Shaping a minibinder against a bacterial HIT domain protein

The target was a bacterial HIT domain-containing protein, or possibly one domain of it. The site lay along a helix near its N terminus and extended over neighbouring strands and loops to the C-terminal tail.

The target sequence was: MHHKCLVCERISKILNHENPYFVAELETGYVVLGDFQFFKGYVLLLCKQHKTELHQLDEEFKVKFLKEMSEVAEAVHLAFQPKKINYEMLGNAYSHLHWHIIPRYEDDPNPLKPIWAMDSKIINAGETRPNDQELSELKEKLLNALKTTVDSDRLVI

The starting minibinder, 70 residues long, was: MEFFTKEELRARMRKVVKGAGGEDNLLYVVSDFSNYLLKNGVFKSREELIYARRAFVRFAKNPDERELLK

Structure prediction before any mutation:
């Protein structure tokens, strides 16, 4: 028996035009904002293929996926001007391949540690969830930056 | 609005599912196929792409439709 994949469910909603956090589609993945924006500009790149390890991807797709992760990270840098970006693929809770791209700022309360070392009640607090206006502004900033880091023929909005 | 008949969608999905190697990647197939159609000028607007994708996703989620692809 297979457990239902939450990442695939989110992709289904993207394809139905029902995911409000969706920013753009690349050749290998979907760019979405994280649900909680304690680290403003926190973004995920969801792999289009239901695979759980990078070595399960064929070479051509894998190289593009890693390149597109880098292009998204550069867009996050341009859009939000963080002090540092964290690039994380962990997958213990949700094994479908996805990158966390996490901007870190000067006012970071624990700058030497990954964000997951912080109390989840702080970083996932309800007040860190953007309202509709804030979400729209975040998406616009990131999309405009993506238009400069990703060739136009690879960007689907 | 509807861009494809149900039978037309079924036939196209059957061909693509066989090429993708199974149902676990049906959503990747939906994305890949619809982007191929977009790139080749089949869709004249974003609204047409969205409409077609909704139809393809409904097909991919329907067990009875998937059984007809075998």
């Amino acid at each position: 028996m297979h457990h239902k994949c939450l990442v695939c469910e989110r992709i289904s909603k993207i394809l139905n035009h029902e995911n409000p956090y969706f920013v753009a589609e690349l050749e290998t993945g979907y760019v979405v904002l994280g649900d909680f924006q304690f680290f403003k500009g926190y973004v995920l790149l969801l792999c289009k293929q239901h695979k759980t390890e990078l070595h399960q991807l064929d070479e051509e797709f894998k190289v593009k996926f890693l390149k597109e992760m880098s292009e998204v990270a550069e867009a996050v840098h341009l859009a939000f001007q963080p002090k540092k970006i964290n690039y994380e693929m962990l997958g213990n809770a949700y094994s479908h391949l996805h990158w966390h791209i996490i901007p870190r700022y000067e006012d970071d309360p624990n700058p030497l540690k990954p964000i997951w070392a912080m109390d989840s009640k702080i970083i996932n607090a309800g007040e860190t969830r953007p309202n509709d206006q804030e979400l729209s502004e975040l998406k616009e900033k990131l999309l405009n930056a993506l238009k400069t880091t990703v060739d136009s023929d690879r960007l689907v909005i | 609005m509807e861009f494809f008949t149900k039978e037309e969608l079924r036939a196209r999905m059957r061909k693509v599912v066989k090429g993708a190697g199974g149902e676990d990647n049906l959503l990747y197939v939906v994305s890949d196929f619809s982007n191929y159609l977009l790139k080749n000028g089949v869709f004249k607007s974003r609204e047409e792409l969205i409409y077609a994708r909704r139809a393809f996703v409904r097909f991919a989620k329907n067990p009875d439709e998937r059984e007809l692809l075998k």

Every structure and every verdict on binding here came from computation, and none from measurement.

The binder met the target with its second and third helices. On the second, L27 nestled among target C8, I11, S12 and L15, Y28 lay against target K48, Q49 and F61, and N25, S31 and N35 supplied hydrogen bonds. The third ran past target L15, N16 and H17, with binder R53 forming a salt bridge to target E25. Each candidate was made by replacing binder residues in the best design so far, the parent, and was compared with it.

The first candidate carried F43->L and R54->K, and it ranked better. Loop position 43 had no lasting contact with the target in either form. On the third helix, lysine still rested against target N16 but gave up arginine's hydrogen bond to that residue's backbone, while binder R46 gained packing against target I157. Neither replacement could be credited alone, and both entered the parent.

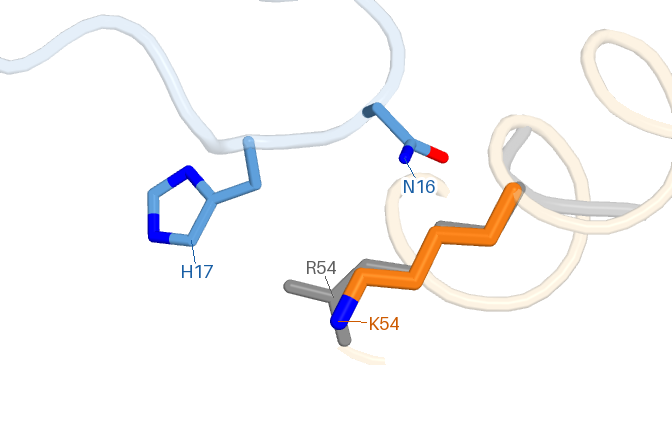
R54->K beside target N16 and H17, with the old side chain in gray, the new one in orange and target residues in blue. The close-ups each come from a single predicted structure, whose polar contacts are dashed; some don't hold up in repeat predictions, and the text doesn't count them.

N25->S with R46->M brought a large predicted loss. In the parent, binder N25 leaned on target H50 and binder R46 on target I157, each also hydrogen bonding to its partner's backbone. The candidate could not be placed reliably on the target. Serine may have been too short to reach, and methionine lacked arginine's hydrogen bond donors.

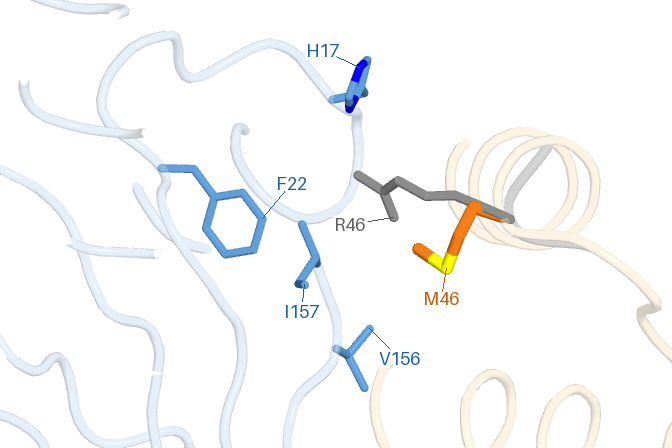
R46->M with target H17, F22, V156 and I157.

With S31->A and I50->L, predicted binding was weaker. Leucine kept isoleucine's contact with target H17. The serine, however, had hydrogen bonded to target E25, Y30 and K48, whereas alanine only grazed target L15, E25 and Y30. Removing a hydroxyl from this polar patch seemed the likelier cause.

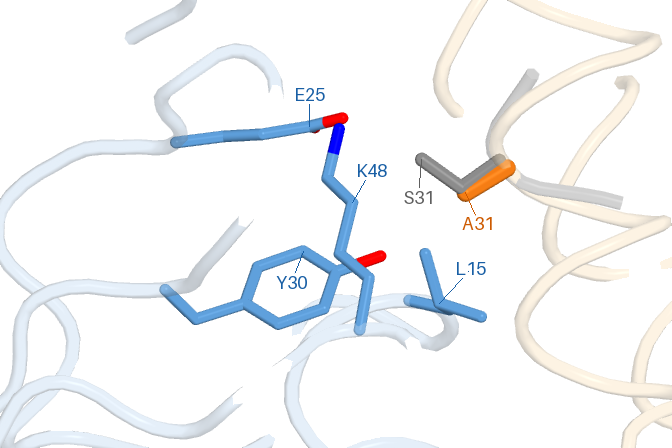
S31->A among target L15, E25, Y30 and K48.

The candidate pairing N35->K with K61->Y ranked far worse. Binder N35 had hydrogen bonded to target E25, and binder K61 to target S12, but now no dependable complex emerged. Lysine might have seemed a natural partner for a glutamate, yet its length, or the bulk of the tyrosine, may have spoiled the fit.

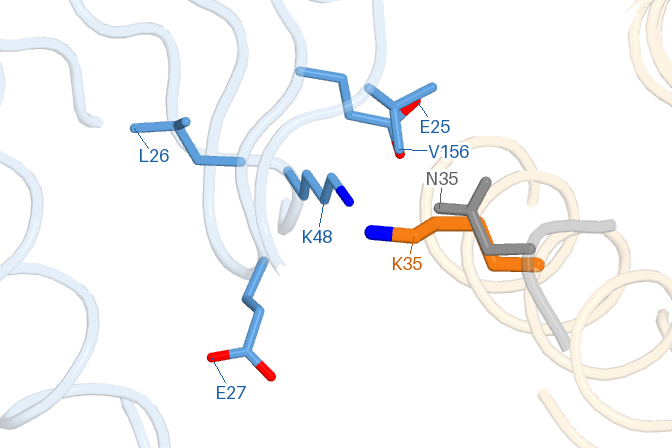
N35->K near target E25, E27, K48 and V156.

For K15->A, Y28->I and R66->A, the predicted effect was negative. Tyrosine had spanned target K48, Q49 and F61, while isoleucine reached only K48, and binder N25 lost its hydrogen bond to target H50. Binder position 66, on the fourth helix, lost a faint contact with target M1, and binder position 15, on the first, stayed off the interface. The broad aromatic ring was probably missed most.

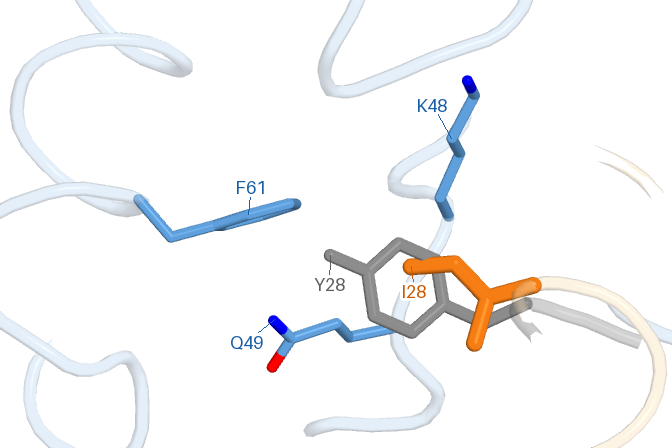
Y28->I facing target K48, Q49 and F61.

K15->E and E23->D left the ranking about the same, and the parent stayed. Binder position 15 again had no stable partner. Early in the second helix, aspartate turned a glancing contact with target M1 into a hydrogen bond between backbones, but binder R46 lost its packing against target I157. The two changes may have offset each other.

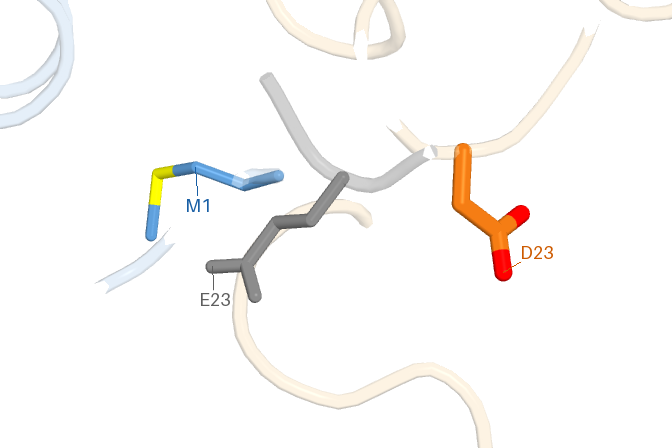
E23->D next to target M1.

K15->H with R66->K was expected to reduce affinity. Histidine, like the lysine it replaced, did not engage the target, and binder position 66 again lost its light touch on target M1. So small a change in contacts did not readily explain the result.

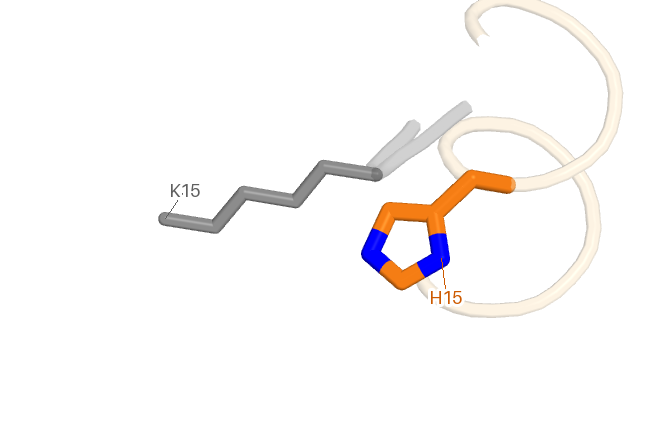
K15->H with the old binder laid onto the new pose and no target residue close enough to draw.

Next came N25->Y and R46->Y, and predicted binding was far weaker. The parent's hydrogen bonds to the backbones of target H50 and I157 gave way to an uncertain placement of the whole binder. Aromatic rings had fared as poorly as serine and methionine, suggesting that at least one of these positions needed its original polar geometry.

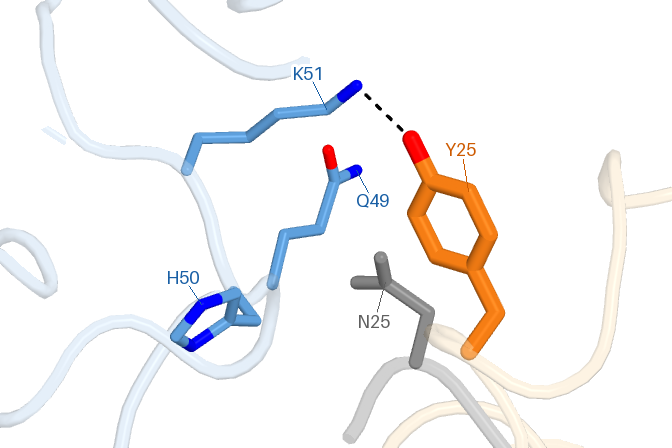
N25->Y alongside target Q49, H50 and K51.

D24->E together with L27->I produced a large predicted loss. Binder D24 had only brushed target H50, while binder L27 had filled the patch formed by target C8, I11, S12 and L15. No trustworthy arrangement remained. Isoleucine branches nearer the backbone than leucine and may have fitted badly, although the longer glutamate could also have contributed.

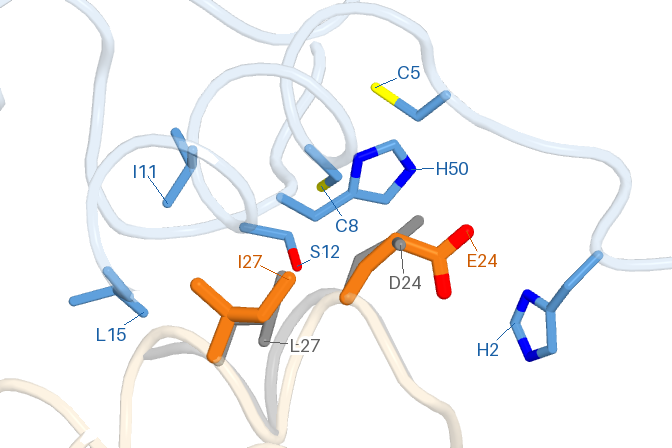
L27->I and D24->E with target C8, I11, S12, L15 and H50.

A candidate combining E23->D, K54->V and V57->L ranked worse. These positions kept their respective contacts with target M1, N16 and L15, but binder K61 lost its hydrogen bond to target S12. The altered side chain sizes may have nudged the third helix out of place.

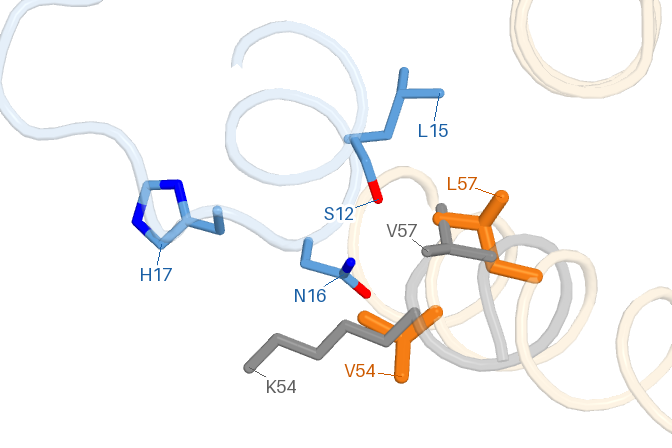
V57->L and K54->V opposite target S12, L15, N16 and H17.

The predicted effect of L27->F, K61->R and R66->M was strongly negative. The old residues had provided packing around target I11, a hydrogen bond to target S12 and a slight contact with target M1, while the new ones could not be located with confidence. Phenylalanine may have crowded the patch, but its part was not isolated.

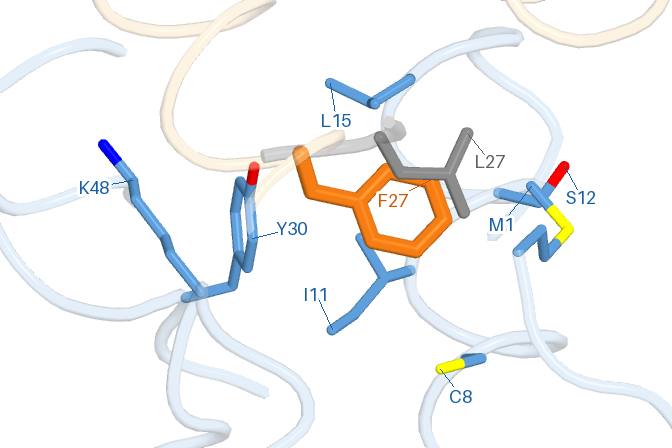
L27->F amid target M1, C8, I11, S12 and L15.

N35->R, R46->F and K61->H ranked far worse. They replaced the hydrogen bonding partners of target E25, I157 and S12 all at once, and the binder found no convincing position. Once more, a candidate with a long cation near target E25 had done poorly, though again alongside other replacements.

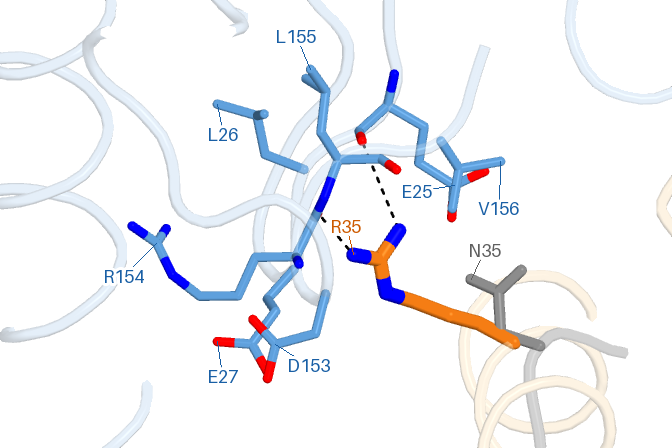
N35->R near target E25, E27, D153 and V156.

The single replacement K6->E gave a predicted gain and was carried into the parent. Neither residue at this first-helix position held a contact with the target, so the interface offered no explanation. Glutamate near the start of a helix often stabilizes it, which was one possible reason.

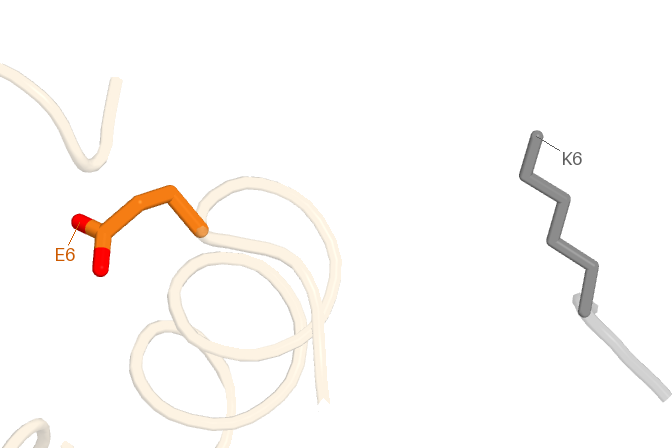
K6->E with the old binder overlaid on the new pose and no target residue within drawing distance.

K54->T, also made alone, left predicted binding far weaker. Lysine had lain against target N16, which threonine scarcely reached. Together with the earlier valine candidate, this suggested that binder position 54 preferred a long side chain to a short, beta-branched one, which is also less comfortable in a helix.

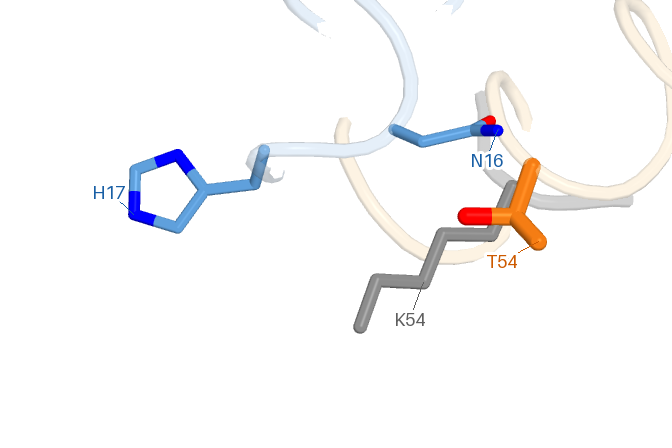
K54->T beside target N16 and H17.

L27->Y with K54->R was a predicted loss. Tyrosine kept the contacts with target C8, I11, S12 and L15 but lacked the one with target M1 that leucine made in this parent. Arginine restored the hydrogen bond to the backbone of target N16. Regaining that bond was evidently not enough, and the ring may have suited the patch less well than leucine.

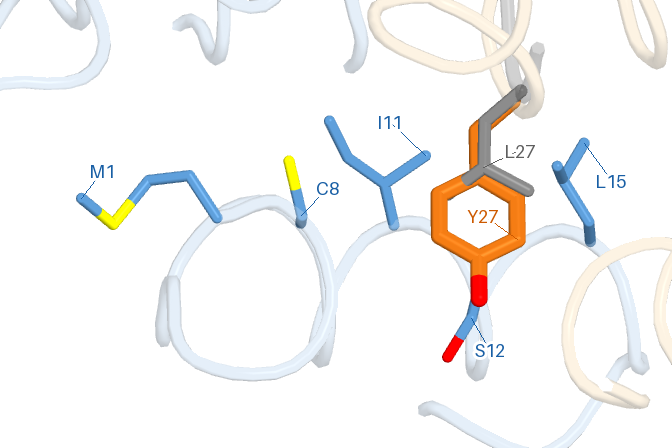
L27->Y with target M1, C8, I11, S12 and L15.

E23->D and V29->A were expected to enhance affinity, and both joined the parent. The backbone hydrogen bond to target M1 was by now present with either acid, and binder position 29, on the second helix, had no persistent contact before or after. Binder S31 even lost its hydrogen bond to target E25. The contacts did not account for the gain, though alanine's preference for helices may have helped.

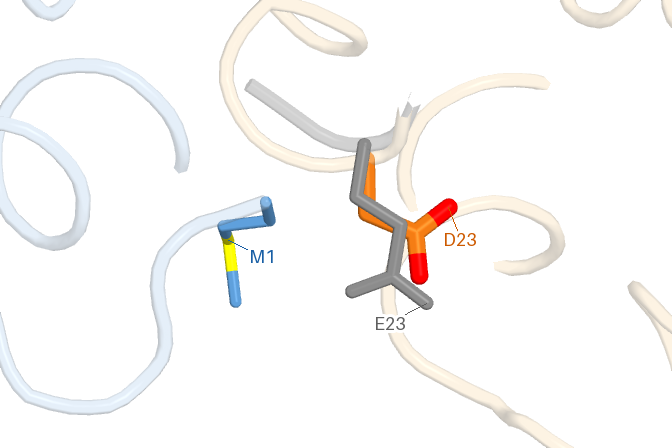
E23->D shown with target M1.

The candidate with D23->H and D24->L ranked far worse. Binder D23 had bonded to the backbone of target M1, and binder D24 had skimmed target M1, H2 and H50. Without them, the modelled complex became unreliable. The acids may have mattered through their charge or by steadying the start of the second helix, and the earlier glutamate candidate hinted that charge alone might not suffice.

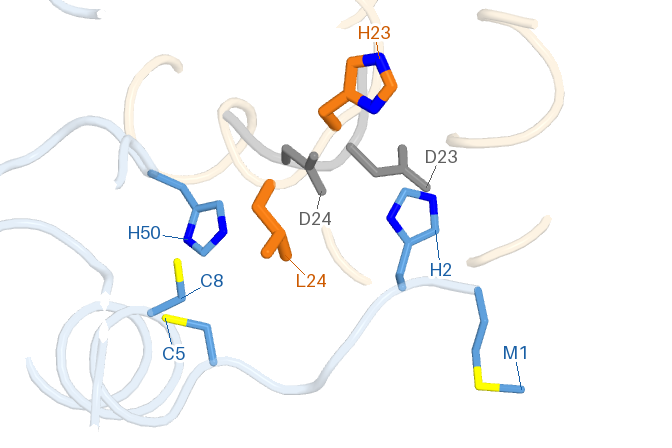
D24->L and D23->H near target M1, H2, C5, C8 and H50.

With R12->M, G19->M and V30->M, predicted binding was stronger, and this candidate became the parent. The first-helix positions, 12 and 19, remained clear of the target, while methionine at binder position 30 took over valine's contact with target L15. Binder L27 lost its contact with that leucine, but binder R46 regained packing against target I157, and binder K61 gained a hydrogen bond to target S12. The longer side chain at 30 may have reseated the helices, or replacing glycine may have firmed up the fold.

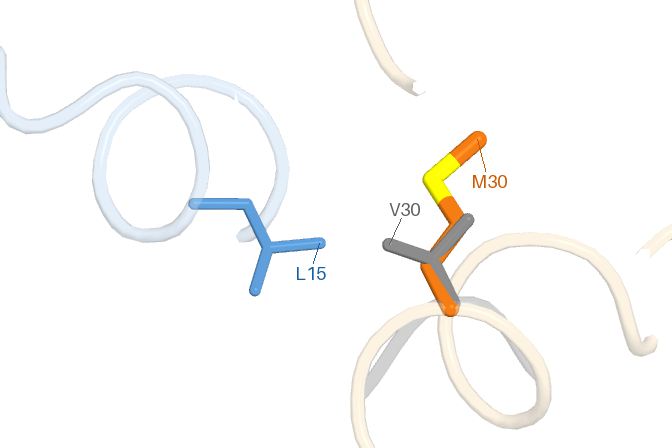
V30->M against target L15.

K15->E, K61->E and N62->D made no appreciable difference to the ranking and were not kept. Glutamate at binder position 61 preserved the packing against target M1 and the hydrogen bond to target S12, but lost lysine's salt bridge to target E9. The other two positions stayed out of contact. The salt bridge therefore appeared dispensable, unless the accompanying replacements compensated for it.

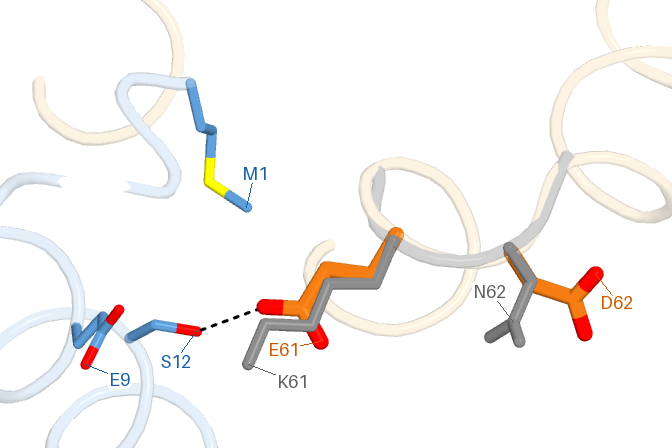
K61->E and N62->D with target M1, E9 and S12.

The best design overall carried K6->E, R12->M, G19->M, E23->D, V29->A, V30->M, F43->L and R54->K. It ranked far better than the start, and its interface was predicted with confidence.

Its sequence was: MEFFTEEELRAMMRKVVKMAGGDDNLLYAMSDFSNYLLKNGVLKSREELIYARKAFVRFAKNPDERELLK

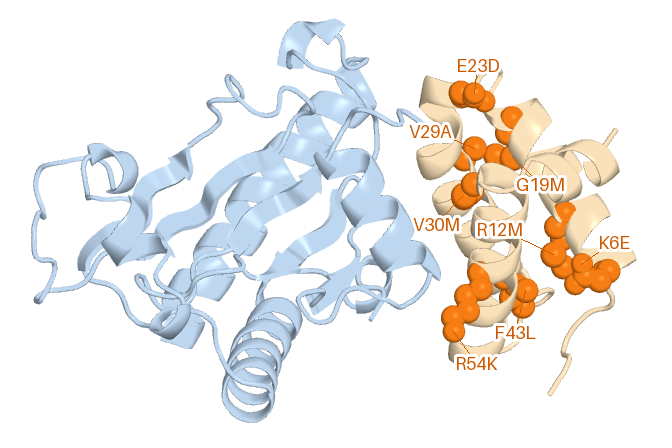
The whole final complex, with the target in pale blue, the binder in pale orange and side chains that differ from the start as orange spheres.

Against this target, the predictions favored a nonpolar centre bordered by well-placed polar groups. On the binder's second helix, that meant leucine at 27 against target M1, C8, I11 and S12, an aromatic ring at 28 across target K48, Q49 and F61, and a nonpolar side chain such as methionine at 30 against target L15. Beside these, a small hydroxyl at binder position 31 bonded to target Y30, and an amide at 35 to target E25. On the third helix, the best design kept arginine at 46 for target I157, arginine at 53 for target E25, a long lysine at 54 for target N16, and nonpolar residues at 50 and 57 for target H17 and L15. Binder position 61 reached target M1 and S12 with either charge.

The predictions most clearly disfavored threonine at binder position 54. With less certainty, because the replacements came in groups, they argued against isoleucine or aromatic rings at binder position 27, long cations at 35, and giving up binder D24, N25, Y28, S31 or R46. Every predicted gain left those residues intact and included a replacement away from the interface, so the favored approach was to preserve the main contacts while adjusting the scaffold behind them.